Q: What are the target and the starting design, and how do they sit together?

The target is a bacterial Holliday junction resolvase: MNAKRKGTRNEHRSRRLLETAGYCVTRAAGSLGAWDLIGVSATDFVLVQCKSNRAPAPAERETLAAFPCPANCKRLVHVWHDRQRWPEVREL

The starting minibinder is: MSEAFEKYRAFVERLKKGPGTPLSIAKLLAQVEALAGDNPRLFRIYAELVRRLLEAMAKVGPDEPLLDDDYDELIRLAEKFARAYEEVANQ

The two are predicted to dock like this:
């Protein structure tokens, strides 16, 4: 599986997890920098970057952590490793 | 016109009656994303809606009414999307 198809598959897996957790999920579509997904629920928001096999590099993590968001919004990274059913979840 | 697009138009009309919330606009965006598909013009409007929603939801809770000016702009963009979709579909 090439990197593009793996990234797309992992983004869909993250979308499904967020939907199961009660979020209405949309793609950020490049409009919010490095974020891949936006989740909105009745009580909170989440911004998610999906990564394959490794966490974001330090500079990328700093950019994500500094992204302004309201107090009820969580900034998350989902790191998907091969052959795992759930991602490693990191809150920034 | 497709059934999905007619449902979209009906949803926009319901949103105009209010109250409009970040959650209600997120539900709108799921429909816009599906309708936009791979079309660059339609996707650009979708991306603008996403950006505007994020800006608007920073000011209110997810199930609270959006501020009037933010809501009006989001509805304007939703209507712009409907018009752009019709133009693309009639090519």
């Amino acid at each position: 599986m090439n990197a593009k198809r793996k990234g797309t598959r992992n983004e869909h897996r993250s979308r499904r997890l967020l939907e199961t957790a009660g979020y209405c999920v949309t793609r950020a579509a490049g409009s919010l920098g490095a974020w891949d997904l936006i989740g909105v629920s009745a009580t909170d928001f989440v911004l998610v970057q999906c990564k394959s096999n490794r966490a974001p590099a330090p500079a990328e993590r700093e950019t994500l952590a500094a992204f302004p968001c309201p107090a009820n919004c969580k900034r998350l990274v989902h790191v998907w490793h091969d052959r795992q059913r759930w991602p490693e979840v990191r809150e920034l | 016109m497709s059934e999905a697009f007619e449902k979209y138009r009906a949803f926009v009309e319901r949103l105009k009656k209010g109250p409009g919330t970040p959650l209600s606009i997120a539900k709108l965006l799921a429909q816009v994303e599906a309708l936009a598909g791979d079309n660059p013009r339609l996707f650009r409007i979708y991306a603008e809606l996403v950006r505007r929603l994020l800006e608007a939801m920073a000011k209110v809770g997810p199930d609270e009414p959006l501020l009037d000016d933010d809501y009006d702009e989001l509805i304007r963009l939703a209507e712009k999307f409907a018009r752009a979709y019709e133009e693309v579909a009639n090519q």

A: Structures and outcomes here are all predictions, with no measured affinity behind them. The binder lays helices 2 and 3 across the target's strands and neighboring loops. From helix 2, P22, L23 and A26 cover target F45, V40 and C24, while E33 forms salt bridges with target R15 and R27. Helix 3 runs from F43 and Y46, beside target R27 and A29, through V50, L54 and M57 to A58, beside target P70. In the following loop, P62 rests against the target stretch from S41 to F45.

Q: What does A58L do to the binder?

A: It ranks far better and becomes the reference, the design that later mutants build on and are compared with. Alanine touches target P70, whereas leucine reaches P68 and C69, probably covering more of this nonpolar loop. Binder L23, L29 and L53 also gain contacts, though F43 leaves target R27.

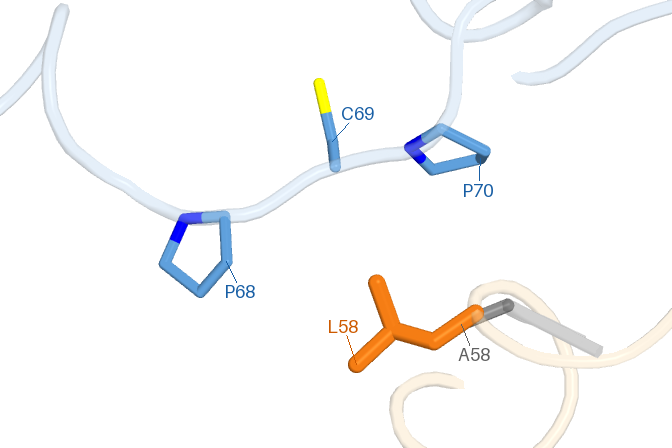
A58L beside target P68, C69 and P70, with the old side chain gray, the new one orange and target residues blue. Dashes in these pictures mark polar contacts in a single prediction; the text counts only contacts that most of the models share.

Q: How does Y46V/V50L fare in helix 3?

A: This mutant ranks worse. Tyrosine packs against target T26 and A29 and hydrogen-bonds to the R27 backbone; valine keeps none of this. Position 50 shifts from target A28 to T26, and binder L53 loses target I38 and V40. New backbone hydrogen bonds involving target R27 apparently cannot compensate.

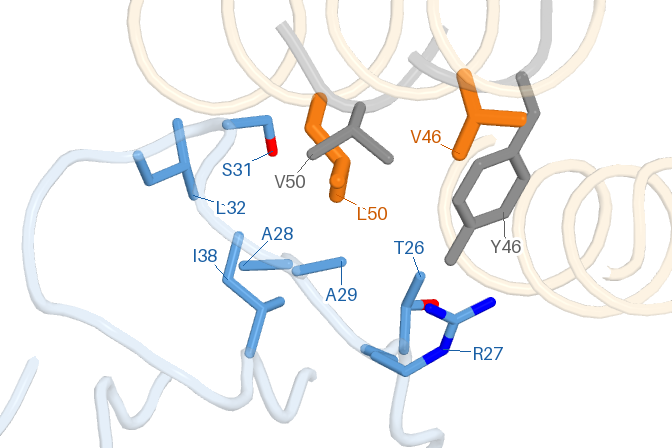
Y46V/V50L with target T26, R27, A28 and A29.

Q: What about L54E/P62K?

A: The pair is predicted to be severely damaging. Glutamate at 54 keeps target L32 but loses I38, and lysine at 62 gives up proline's hold on target A42 through F45. Both edits put charge where nonpolar side chains packed, so either could be responsible.

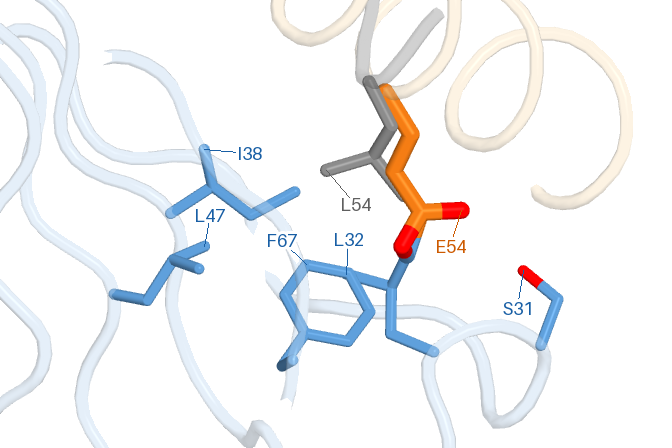
L54E among target S31, L32, I38, L47 and F67.

Q: And K7A/L67P, in helix 1 and a loop?

A: It outperforms the reference in silico, and both edits are carried forward. Neither position touches the target steadily, before or after, so contacts do not explain the gain. Alanine suits helices and proline can stiffen loops, which might help the binder's own fold.

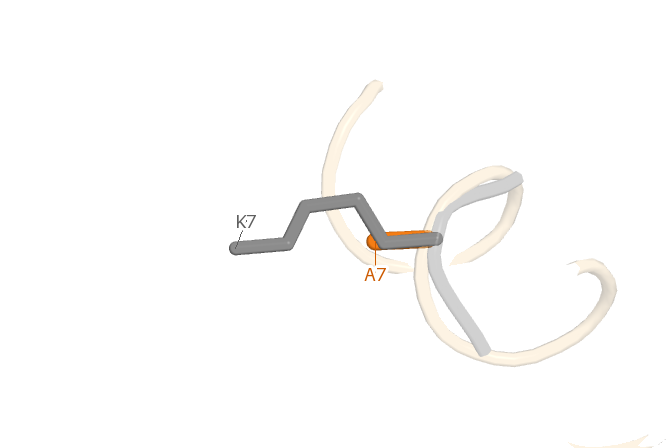
K7A, with no target residue close enough to draw.

Q: What comes of P22L/E33I in helix 2?

A: The mutant ranks far worse. Leucine at 22 still packs against target F45, but isoleucine at 33 cannot form glutamate's salt bridges to target R15 and R27. Losing that charge pairing is the likelier cause, although the edits are not separated and binder L53, M57 and D63 also shed contacts.

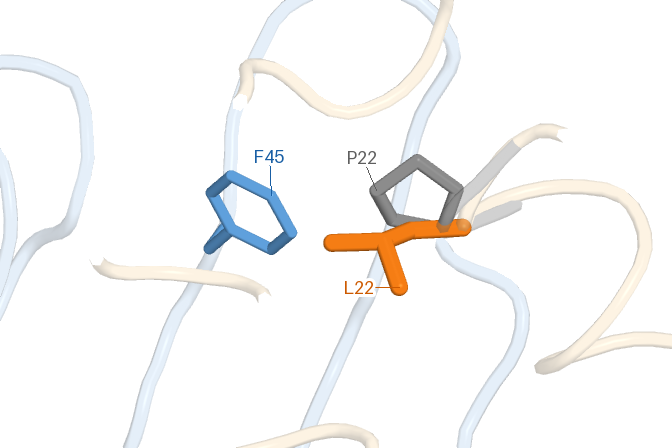
P22L next to target F45.

Q: How does E33Q/L54M compare?

A: It underperforms heavily in silico. Glutamine keeps a hydrogen bond to target R15, but both salt bridges go. Methionine at 54 retains target L32 and I38 and adds L47 and F67, while binder M57, P62 and D63 lose contacts. With the previous mutant, this suggests that position 33 needs its negative charge, though methionine may share the blame.

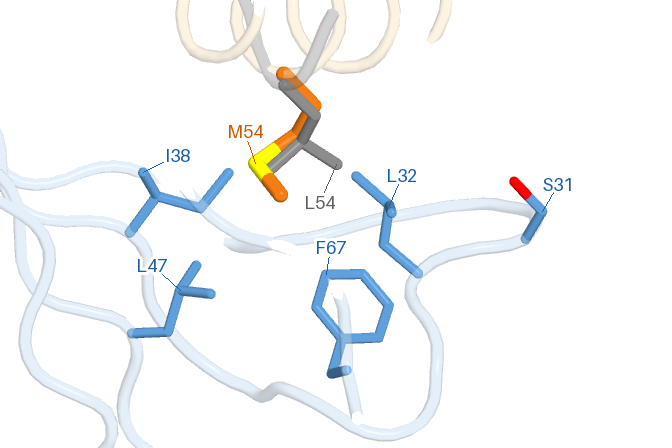
L54M with target L32, I38, L47 and F67.

Q: What happens with L29M/L58D?

A: The prediction is that it is deleterious. Methionine at 29 packs against target T26 just as leucine does. Aspartate at 58, however, loses target C69 and only grazes P70. A short, charged side chain is probably a poor partner for this nonpolar loop, consistent with leucine's advantage over alanine.

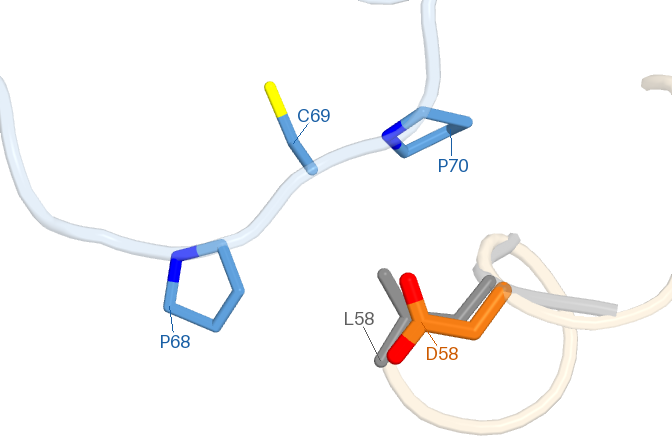
L58D near target P68, C69 and P70.

Q: And F43Q/Y46H?

A: This ranks better and becomes the reference. Position 43 gives up its contact with target A29. At 46, tyrosine's A29 contact and bond to the R27 backbone give way to a histidine that hydrogen-bonds to target T26 and packs against R27. Binder E33 now bonds to T26 and the R27 backbone too, and binder K27 reaches target C24. The reorganized polar network plausibly helps, but neither edit can be credited alone.

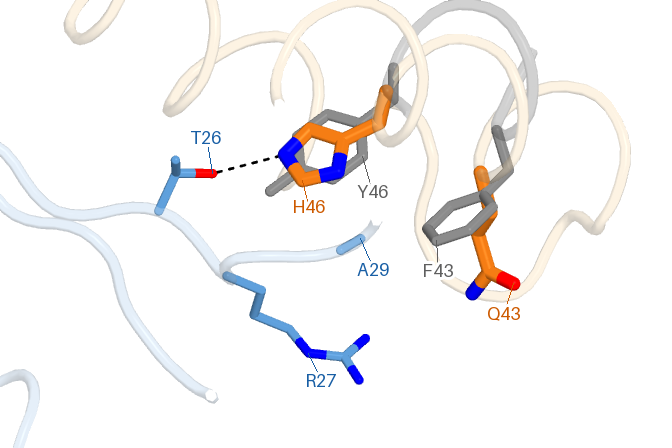
F43Q/Y46H with target T26, R27 and A29.

Q: What is the outcome of L29E/A47F?

A: It is predicted to be strongly deleterious. Glutamate at 29 keeps leucine's contact with target T26 and adds a hydrogen bond, while binder H46 loses both T26 and R27. Alanine at 47 sits against target A29, yet the larger phenylalanine merely brushes A29 and G30. Glutamate may compete with histidine, or the ring may not fit.

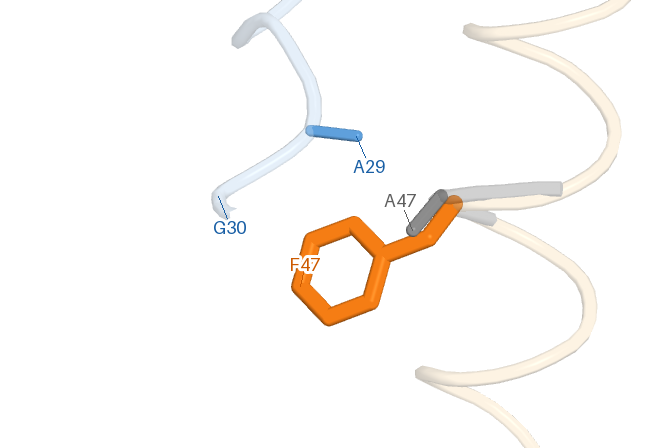
A47F beside target A29 and G30.

Q: What about P65D/N90S?

A: It ranks about the same, so the reference stays. Neither the loop position 65 nor position 90 in helix 4 has a lasting target contact with either side chain.

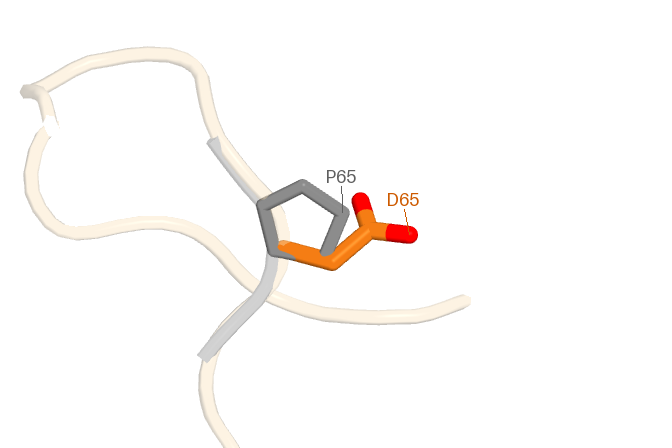
P65D, with no target residue within drawing range.

Q: How does L53V do in helix 3?

A: This single edit ranks far worse. Leucine packs against target I38 and V40, and valine holds neither. It is just as nonpolar in character but shorter, so reach seems to matter, and its branching near the backbone also suits a helix less well. Binder H46 and P62 each lose a contact too.

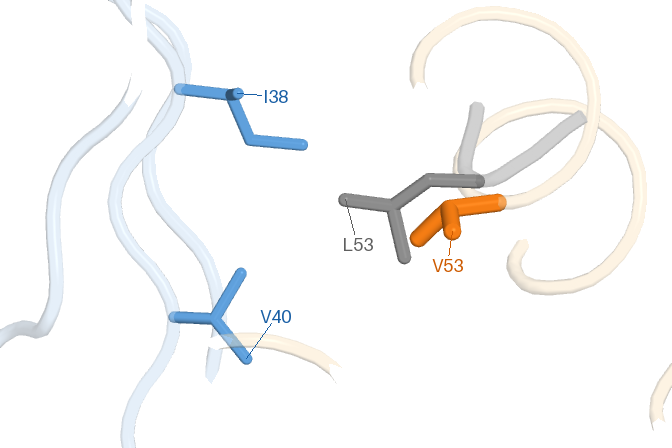
L53V opposite target I38 and V40.

Q: And P65D/Y71Q?

A: The pair is predicted to be tolerated, without a gain, and is not kept. Position 71 in helix 4, like 65, makes no steady contact with the target before or after.

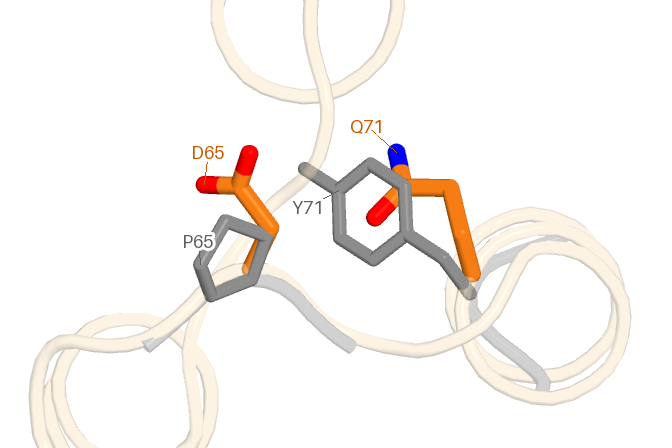
P65D/Y71Q, with no target residue near enough to show.

Q: What does M57Y do?

A: It underperforms the reference by a wide margin in silico. Methionine, in helix 3, fits among target F45, P70 and C73; tyrosine keeps F45 and P70 but loses C73. A flexible, nonpolar chain can probably follow this pocket in a way that a rigid ring with a hydroxyl cannot.

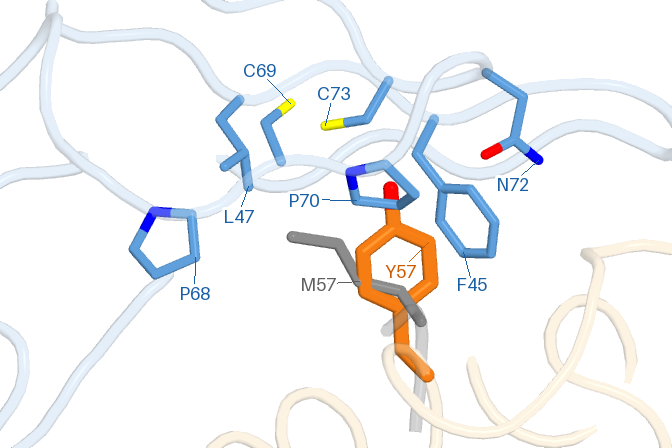
M57Y among target F45, L47, P70 and C73.

Q: And L23S/M57Y together?

A: The mutant ranks far worse. Leucine at 23 covers target V40 and S41, whereas serine scarcely reaches S41. Tyrosine at 57 now retains only target F45, and binder L53 loses target I38. Since M57Y is already very damaging alone, the cost of serine is unclear.

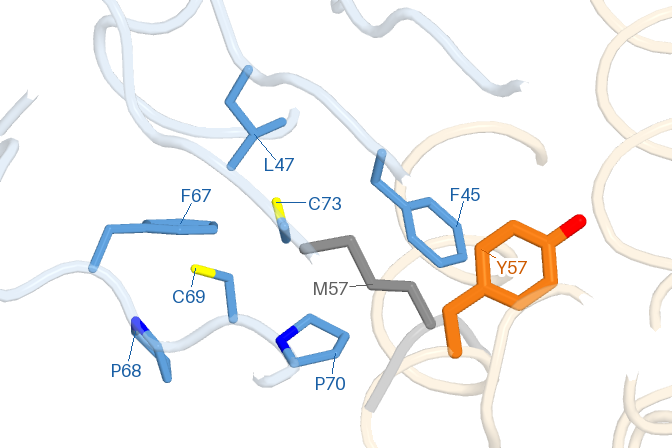
M57Y with target F45, L47, P70 and C73.

Q: How does L29N/L54M fare?

A: It is predicted to be damaging. Asparagine at 29 still touches target T26. Position 54 trades target S31 for L32, L47 and F67 while keeping I38. The contacts offer no clear explanation, but they show that touching more residues need not improve a design.

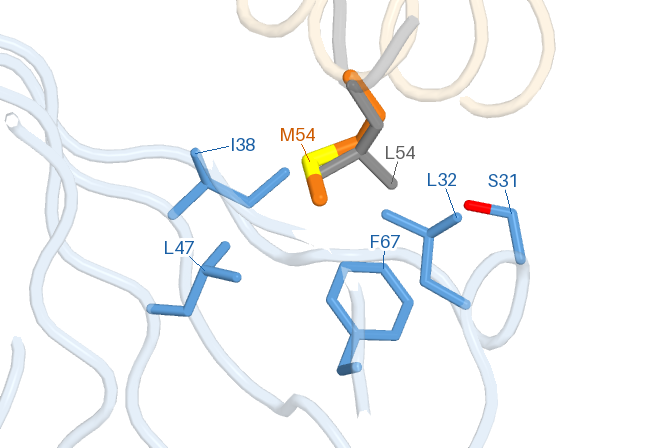
L54M surrounded by target S31, L32, I38, L47 and F67.

Q: What about P65D by itself?

A: The edit is predicted to be neutral and is not carried forward. Neither proline nor aspartate engages the target, and binder K27 loses its contact with target C24 at no evident cost.

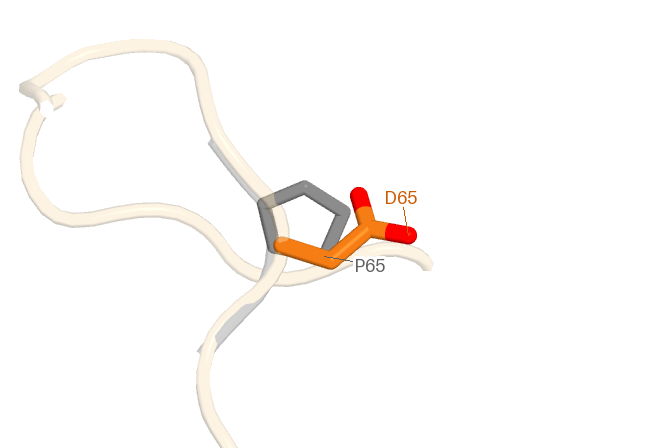
P65D, with no target residue close enough to appear.

Q: What follows from H46G?

A: It ranks far worse. Glycine has no side chain to replace histidine's hydrogen bond to target T26 or its packing against R27, and binder M57 loses target P70. Glycine may also loosen helix 3. Taken with tyrosine and valine, this suggests that position 46 needs a ring able to reach the strand and hydrogen-bond to it.

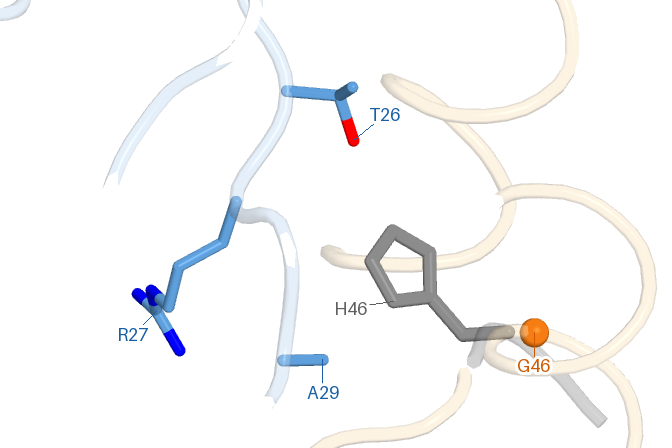
H46G near target T26, R27 and A29.

Q: And L29F/P62S?

A: This is predicted to be highly deleterious. Phenylalanine at 29 keeps the contact with target T26. Serine at 62 retains target F45 but replaces proline's other packing with hydrogen bonds to the backbone of target S41, T43 and D44. Binder H46, L53 and M57 all lose contacts. Proline's shape may matter more than those bonds, though the bulkier residue at 29 could also disturb the fit.

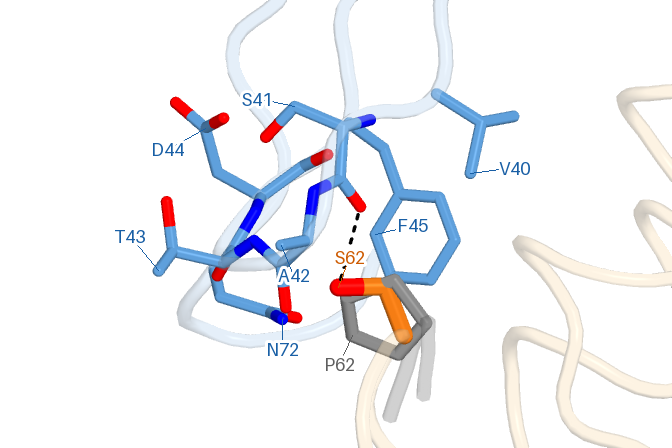
P62S against the target stretch from S41 to F45.

Q: Which design is best overall?

A: The one carrying K7A/F43Q/Y46H/A58L/L67P, which ranks far better than the start and has a confidently predicted interface.

Its sequence is: MSEAFEAYRAFVERLKKGPGTPLSIAKLLAQVEALAGDNPRLQRIHAELVRRLLEAMLKVGPDEPLPDDDYDELIRLAEKFARAYEEVANQ

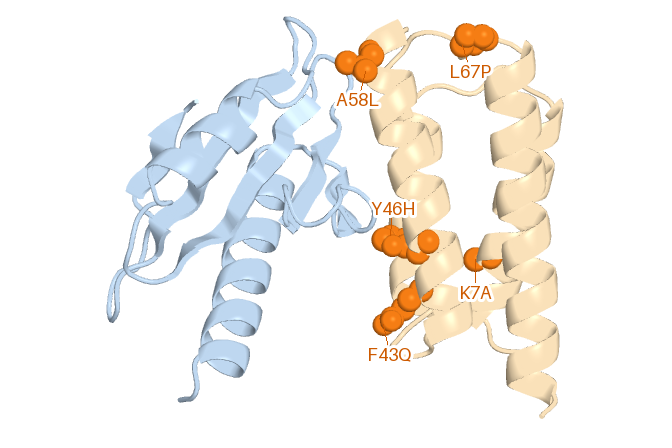
The final complex, with the target pale blue, the binder pale orange and side chains that differ from the start as orange spheres.

Q: What does this target want from a binder?

A: The predictions favor a closely fitted nonpolar patch with a polar edge. In helix 3, they favor leucine at 53 to reach target I38 and V40, flexible methionine at 57 among target F45, P70 and C73, and leucine at 58 against target P68 and C69. At the edge, they favor glutamate at 33 facing target R15 and R27, and a hydrogen-bonding ring at 46, with histidine in the best design.

Binder P22, L23, A26, L29, A47, V50, L54 and P62 complete the packing, though none is tested alone. Binder positions 65, 71 and 90 lie outside the interface and tolerate the edits tried.

The clearest things to avoid are shortening 53, putting tyrosine at 57 and removing the side chain at 46. Paired edits also argue against neutralizing 33, placing charge at 54 or 58, and replacing the proline at 62.